# Reshaping a minibinder against a YcxB family protein

The binder covers a broad surface of a YcxB family protein from Gammaproteobacteria: exposed strand edges, a hydrophobic patch beside the C-terminal helix, and a sheet face with aromatic and charged side chains. The 94-residue minibinder meets this surface with three strands, a helix and several loops.

Target sequence: LSVPNENGITIGDKTIEFTEEGIHEVNSLGSCFFKWEAVEAIEENKGDVYIFVDKCAALIIPSDAFDSLSEKEEFNMLIGKYV

Starting binder: RFERLSDDAVRLRLRDAISVRDLIRDVEVVDDDTVRVTRRDGRDGLRVVIIRRAKREGESDEEAERDVYIRIIIALAEGSFTFDGRTYTLADLQ

Here is the predicted structure of the unmutated complex.
């Protein structure tokens, strides 16, 4: 995997867990964690969910992460508890 | 791939997912119709981009800065973005 996009964009497989403590991302290079208070905005565009963390990061969850609208609604309801 | 872990937790397993980190270093309202964006340009460089955006009635500098940041990121994630006249799609990233 060539990750050296010097413009700050990476593509790869990721596992993201959303808990009451925050957002934990694990990928092939390591992991990172964001507290919910670091989330500045959550937006939806064309079915994709954008989670903006501080002014320097965005987590992008494509609509195909969900097998149904029901799953997406469950996700949105859960994260809405913490934002 | 969505997985409910508990009443309070979910896990998403994503393939070829996109993350944007450290692309935008700063967004600053510099006057009533101008926002300055400082972005990463290569490993060690920075580039300044001037955005003409009139501040709305009652809008704070912080609200305007956030709006510009969000719109830039959404434009990138829709499958293409442009910096300095170069257009990339997310599928074409190298």
């Amino acid at each position: 995997l060539s990750v050296p996009n010097e413009n700050g964009i990476t593509i790869g497989d990721k596992t993201i867990e959303f808990t009451e403590e925050g957002i934990h991302e694990v990928n092939s290079l390591g992991s990172c964690f964001f507290k919910w208070e670091a989330v500045e905005a959550i937006e939806e565009n064309k079915g994709d969910v954008y989670i903006f963390v501080d002014k320097c990061a965005a987590l992008i969850i494509p609509s195909d992460a969900f097998d149904s609208l029901s799953e997406k609604e469950e996700f949105n309801m859960l994260i809405g508890k913490y934002v | 791939r969505f997985e409910r872990l508990s009443d309070d937790a979910v896990r998403l397993r994503l393939r070829d997912a996109i993350s944007v980190r450290d692309l935008i270093r700063d967004v600053e309202v510099v006057d009533d119709d101008t926002v300055r964006v400082t972005r990463r340009d290569g490993r060690d460089g920075l580039r300044v981009v001037i955005i003409r955006r009139a501040k709305r009635e009652g809008e704070s500098d912080e609200e305007a800065e956030r709006d510009v940041y969000i719109r830039i990121i959404i434009a990138l994630a829709e499958g293409s973005f442009t910096f300095d006249g170069r257009t990339y799609t997310l599928a074409d990233l190298q």

All structures and outcomes here are computed rather than measured, so real binding may differ. Each candidate makes one or more swaps in the binder and is compared with the parent sequence, the best design up to that point.

## The paired strands and their surroundings

The swaps p.Leu14Tyr, p.Arg43Gln and p.Leu76Ala are together predicted to weaken binding. Binder Tyr14 keeps leucine's packing against target Ile16, Pro62 and Ala65 and also reaches Ile60 and Ile61. The following loop, however, loses hydrogen bonds to target Gly12 and Asp13, perhaps to accommodate the larger ring. The other two swaps remove marginal contacts and may also contribute.

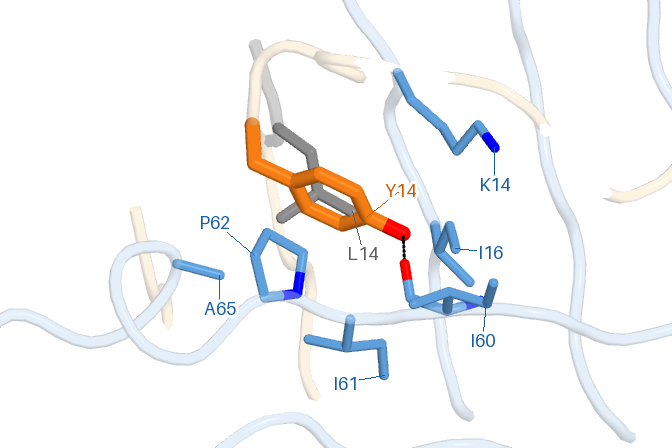
The p.Leu14Tyr site, with the old side chain gray, the new one orange, and target residues including Ile16, Ile60 and Pro62 blue. These views use one predicted model apiece and draw its polar contacts as dashes; the text counts only contacts that most of the models share.

Weaker binding is also predicted for p.Ala9Asn with p.Arg66His. Binder position 9 rests against target Thr19 either way, while position 66 loses a faint contact with target Glu40. These small changes do not explain the result.

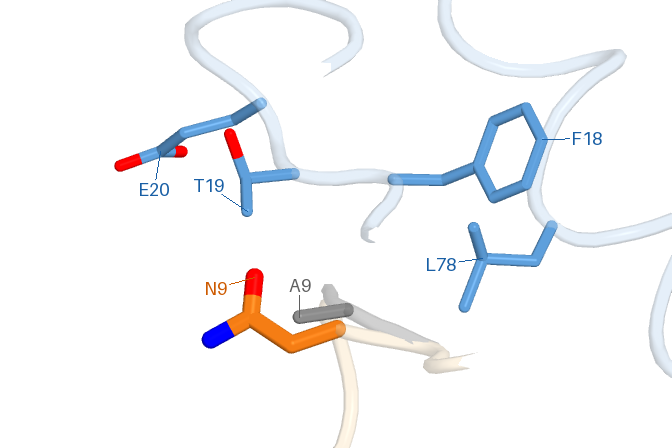
The p.Ala9Asn swap beside target Phe18, Thr19 and Glu20.

Alone, p.Ile18Met leaves predicted binding about the same. Isoleucine lies against target Ile60; methionine adds a backbone hydrogen bond there and extends to target Ile9 and Ile11. The extra contacts bring no evident benefit, and the swap is not kept.

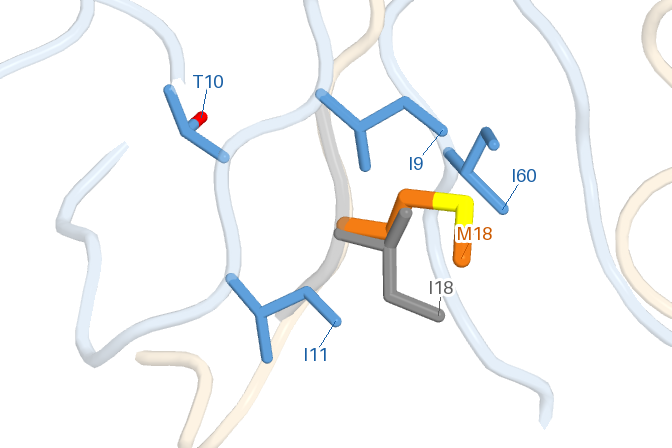
The p.Ile18Met swap among target Ile9, Ile11 and Ile60.

A candidate combining p.Arg4Phe, p.Arg15Gln and p.Asp16Gln makes little difference to predicted binding. Binder Gln16 removes a negative charge near target Asp13 and gains a backbone bond to Gly12, while binder Gln15 stays peripheral. Binder Phe4 still touches target Leu78 but forfeits the salt bridge to Glu74, so gains and losses may cancel.

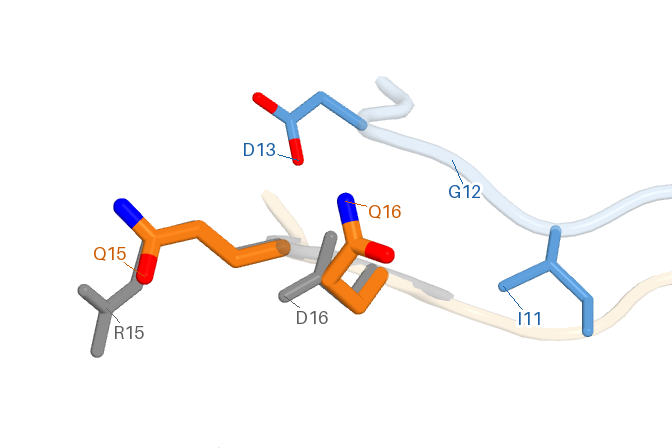
The p.Asp16Gln and p.Arg15Gln swaps near target Ile11, Gly12 and Asp13.

With p.Arg15Glu and p.Arg43Pro, predicted binding is again essentially unchanged. Binder Pro43 settles more closely against target Glu6, and binder position 15 only grazes target Gly12 and Asp13 with either charge.

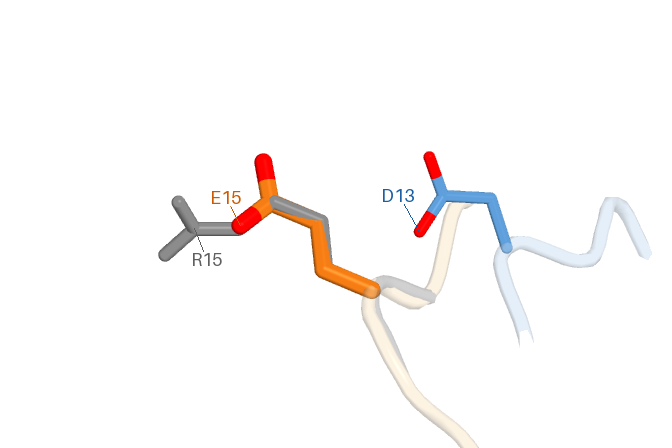
The p.Arg15Glu swap next to target Asp13.

The pair p.Ala17Lys and p.Glu78Asp is predicted to weaken binding. In the parent sequence, binder Ala17 bonds to the backbone of target Gly12 and lies against Lys14, while binder Glu78 engages target Asn45 and Lys46. The candidate cannot be placed reliably on the target, so its contacts are unknown. Repulsion between the new lysine and target Lys14 is one possible cause.

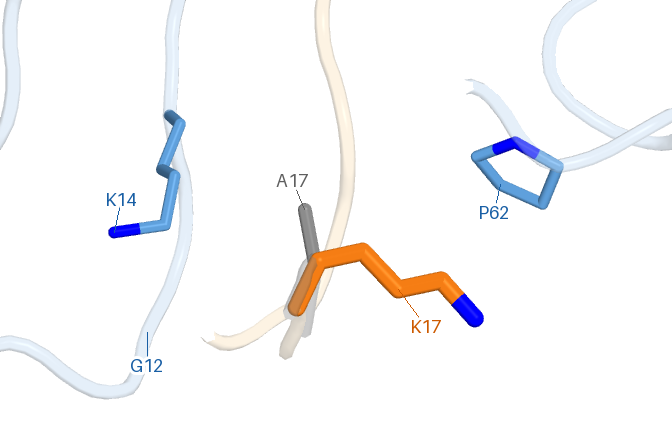
The p.Ala17Lys site with target Gly12, Lys14 and Pro62.

Predicted binding holds steady with p.Arg1Tyr. The backbone bond to target Ala65 survives, and the lost salt bridge to target Asp67 appears dispensable. The starting binder is still the parent sequence.

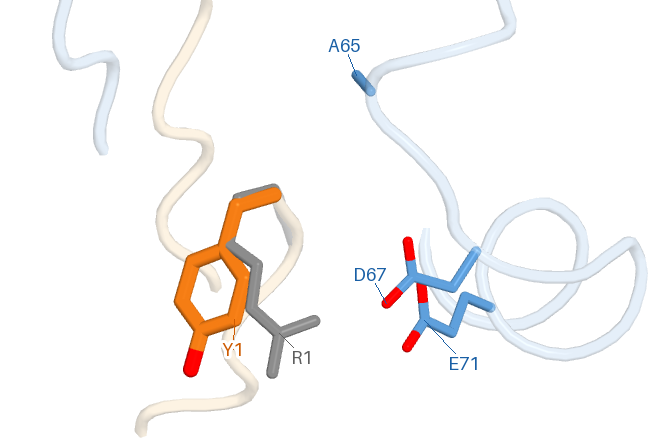
The p.Arg1Tyr swap near target Ala65, Asp67 and Glu71.

## The helix face and the loop between strands

Combining p.Arg15Glu with p.Ile70Arg is predicted to strengthen binding. On the binder helix, Ile70 rests against target Glu43 and Phe52. Arginine keeps the Phe52 contact, touches target Ala41 and forms a salt bridge with Glu40, its long stem and charged tip plausibly suiting an aromatic patch with an acidic rim. Binder Glu15 remains peripheral, though neither swap is isolated here. Both are carried forward.

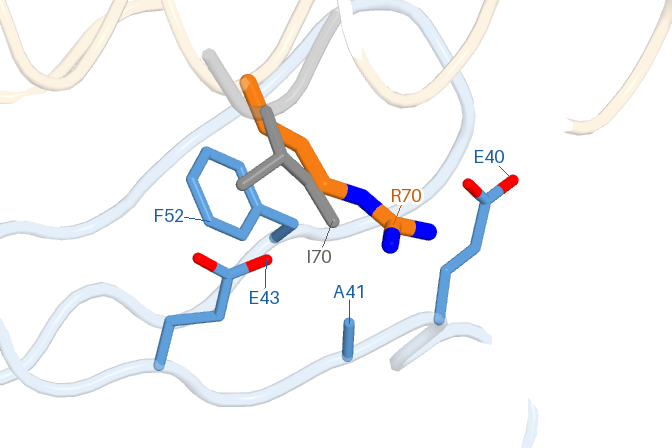
The p.Ile70Arg swap facing target Glu40, Ala41, Glu43 and Phe52.

The candidate with p.Leu14His and p.Ile18Met strengthens predicted binding further and becomes the parent sequence. Binder His14 gives up target Ile16 but keeps Pro62 and Ala65 and hydrogen-bonds to Asp64, which leucine's side chain cannot do. Binder Met18 again spans target Ile9, Ile11 and Ile60, and binder Glu15 gains a backbone bond to target Asp13. Methionine alone was neutral earlier, which points to histidine or the combination.

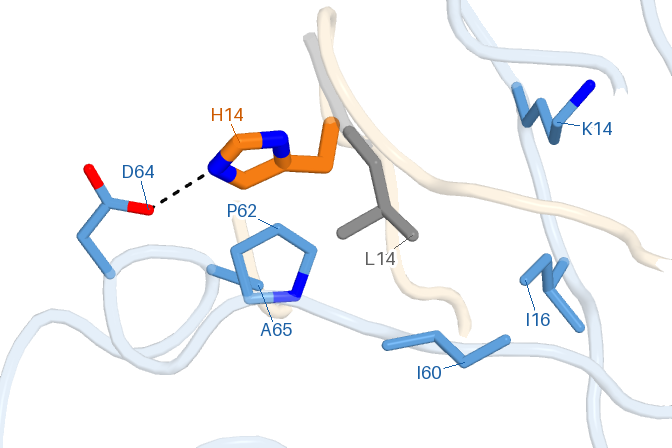
The p.Leu14His swap among target Ile16, Pro62, Asp64 and Ala65.

The single reversal p.Glu15Arg is predicted to weaken binding greatly. The backbone bond to target Asp13 persists, so local contacts do not explain the drop. Farther away, binder Ser19 loses target Glu25, and binder Arg40 loses target Glu6 and Asn7. Glutamate stays; since it was part of a neutral candidate earlier, its value probably depends on the surrounding sequence.

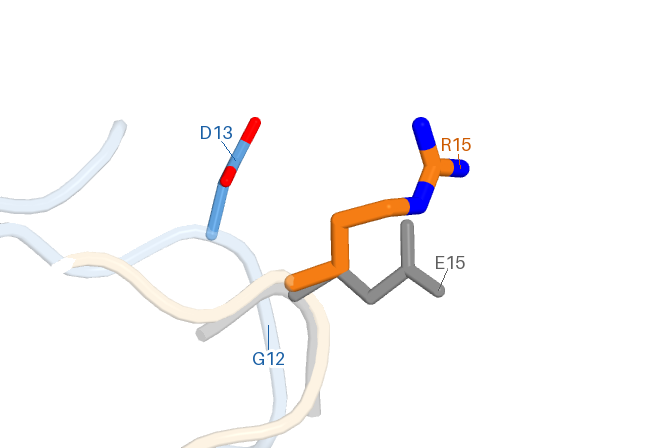
The p.Glu15Arg swap beside target Gly12 and Asp13.

For p.Ser80Glu, the prediction is stronger binding. Binder Ser80, in a loop after the helix, has no lasting contact with the target, whereas the longer, negative glutamate forms a salt bridge with target Lys46. Binder Arg70 also gains a bridge to target Glu43. Improved charge pairing is the likely reason, and the swap is kept.

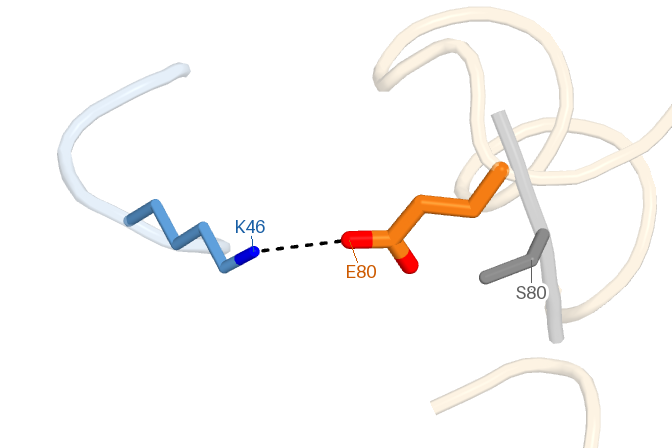
The p.Ser80Glu swap with target Lys46.

Together, p.Ala64Ile, p.Glu78Ala and p.Ala91Arg are predicted to strengthen binding, and all three enter the parent sequence. Binder Ala78 sacrifices hydrogen bonds to target Asn45 and Tyr50 but removes a negative charge near Asp48. Binder Arg91 newly reaches target Ile11, while binder position 64 stays off the interface. Reduced repulsion and added packing may both help, but their shares cannot be separated.

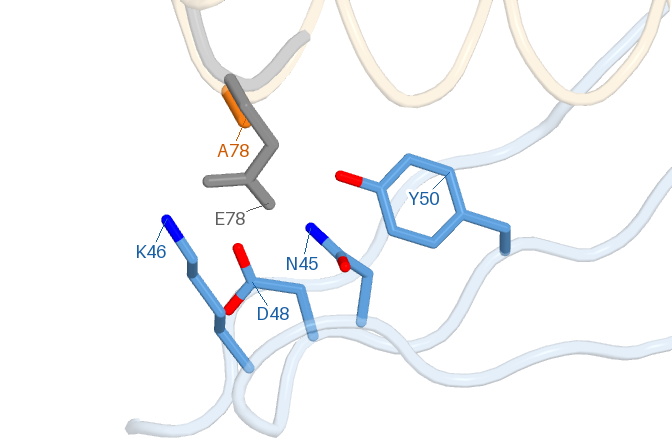
The p.Glu78Ala swap near target Asn45, Lys46, Asp48 and Tyr50.

## The strand edges and the hydrophobic patch

Introducing p.Glu15Asp with p.Met18Leu weakens predicted binding. Binder Leu18 preserves methionine's contacts with target Ile11 and Ile60. The shorter binder Asp15 loses the backbone bond to target Asp13 and brings its own negative charge close to that residue. This makes aspartate the likelier cause, although it is not tested alone.

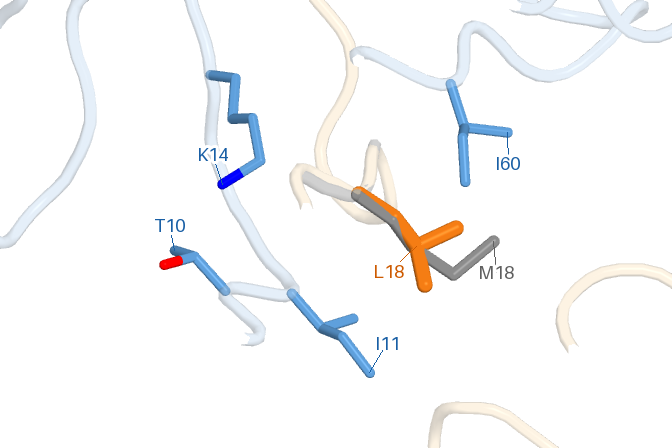
The p.Met18Leu swap among target Thr10, Ile11, Lys14 and Ile60.

Much weaker binding is predicted for p.His14Leu, p.Met18Ile and p.Tyr69Arg together. Binder Leu14 loses the hydrogen bond to target Asp64, and binder Ile18 loses both target Ile11 and the backbone bond to Ile60. Binder Arg69 leaves target Phe52 and Cys56 for Lys55. Three parts of the interface change at once, so no single swap can take the blame.

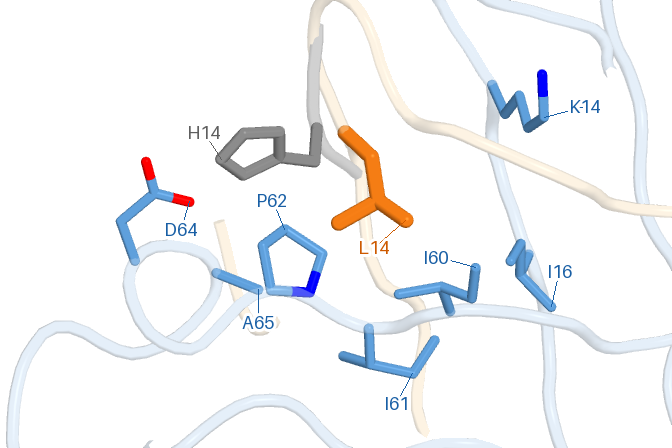
The p.His14Leu swap with target Pro62, Asp64 and Ala65.

On its own, p.Arg21Gln is predicted to weaken binding. Both residues make the same backbone bond to target Gly8, leaving no local explanation. The effect may be indirect, as binder Arg13 loses contact with target Thr15 and binder Ser19 loses a hydrogen bond to target Thr10.

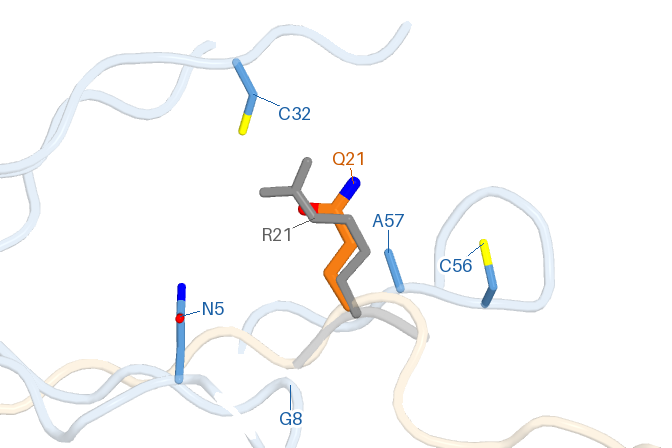
The p.Arg21Gln swap near target Asn5, Gly8 and Cys56.

With p.Phe2His and p.Asp8Lys, predicted binding weakens sharply. Binder Phe2 nestles among target Phe66, Glu71, Glu74 and Phe75, whereas the more polar histidine holds no stable contact. Binder Lys8 gains a salt bridge to target Glu20 but gives up aspartate's links to Lys81 and Tyr82. The binder shifts on the target, plausibly because it has lost an aromatic anchor, though either swap may contribute.

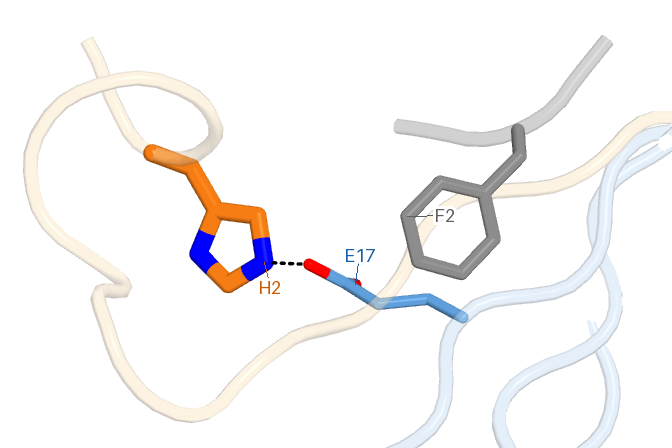
The p.Phe2His site with target Glu17, the old binder overlaid on the new pose.

## The whole interface

The best design carries p.Leu14His, p.Arg15Glu, p.Ile18Met, p.Ala64Ile, p.Ile70Arg, p.Glu78Ala, p.Ser80Glu and p.Ala91Arg. It is predicted to bind far more strongly than the starting binder, and its interface is modelled with confidence.

Final binder: RFERLSDDAVRLRHEDAMSVRDLIRDVEVVDDDTVRVTRRDGRDGLRVVIIRRAKREGESDEEIERDVYRRIIIALAAGEFTFDGRTYTLRDLQ

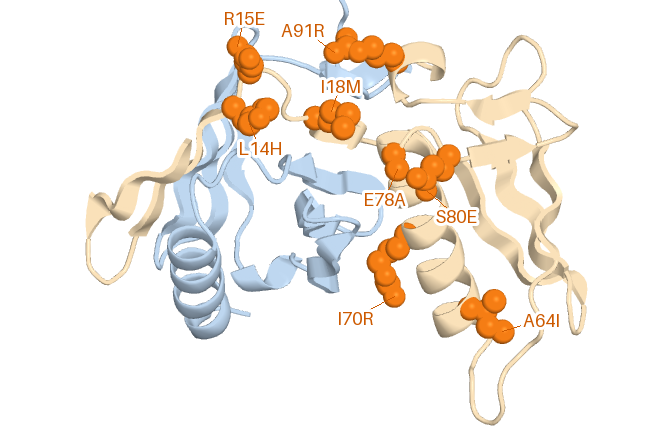
The final complex, with the target pale blue, the binder pale orange, and side chains that differ from the start as orange spheres.

The predictions favor a binder that pairs its backbone with the target's strand edges and covers the patch around target Phe18, Phe66 and Phe75 with hydrophobic side chains, here binder Phe2, Val10 and Leu12. Further along the binder, they favor histidine at 14 within reach of target Asp64, together with glutamate at 15, methionine at 18 and arginine at 21. On the sheet face, the favored arrangement places binder Tyr69, Ile73 and Ile74 against target Phe52, with matched charges at the rim: binder Arg70 toward target Glu40 and Glu43, and binder Glu80 toward target Lys46. A small, neutral residue at binder position 78 and arginine at 91 belong to the same arrangement, although they are tested only as part of a group.

In this setting, the predictions most clearly disfavor arginine at binder position 15 and glutamine at 21. Combined swaps also caution against tyrosine at 14, aspartate at 15, lysine at 17, and replacing the aromatic side chains at 2 or 69. Extra contacts alone do not guarantee stronger predicted binding, especially when nearby backbone pairing is lost.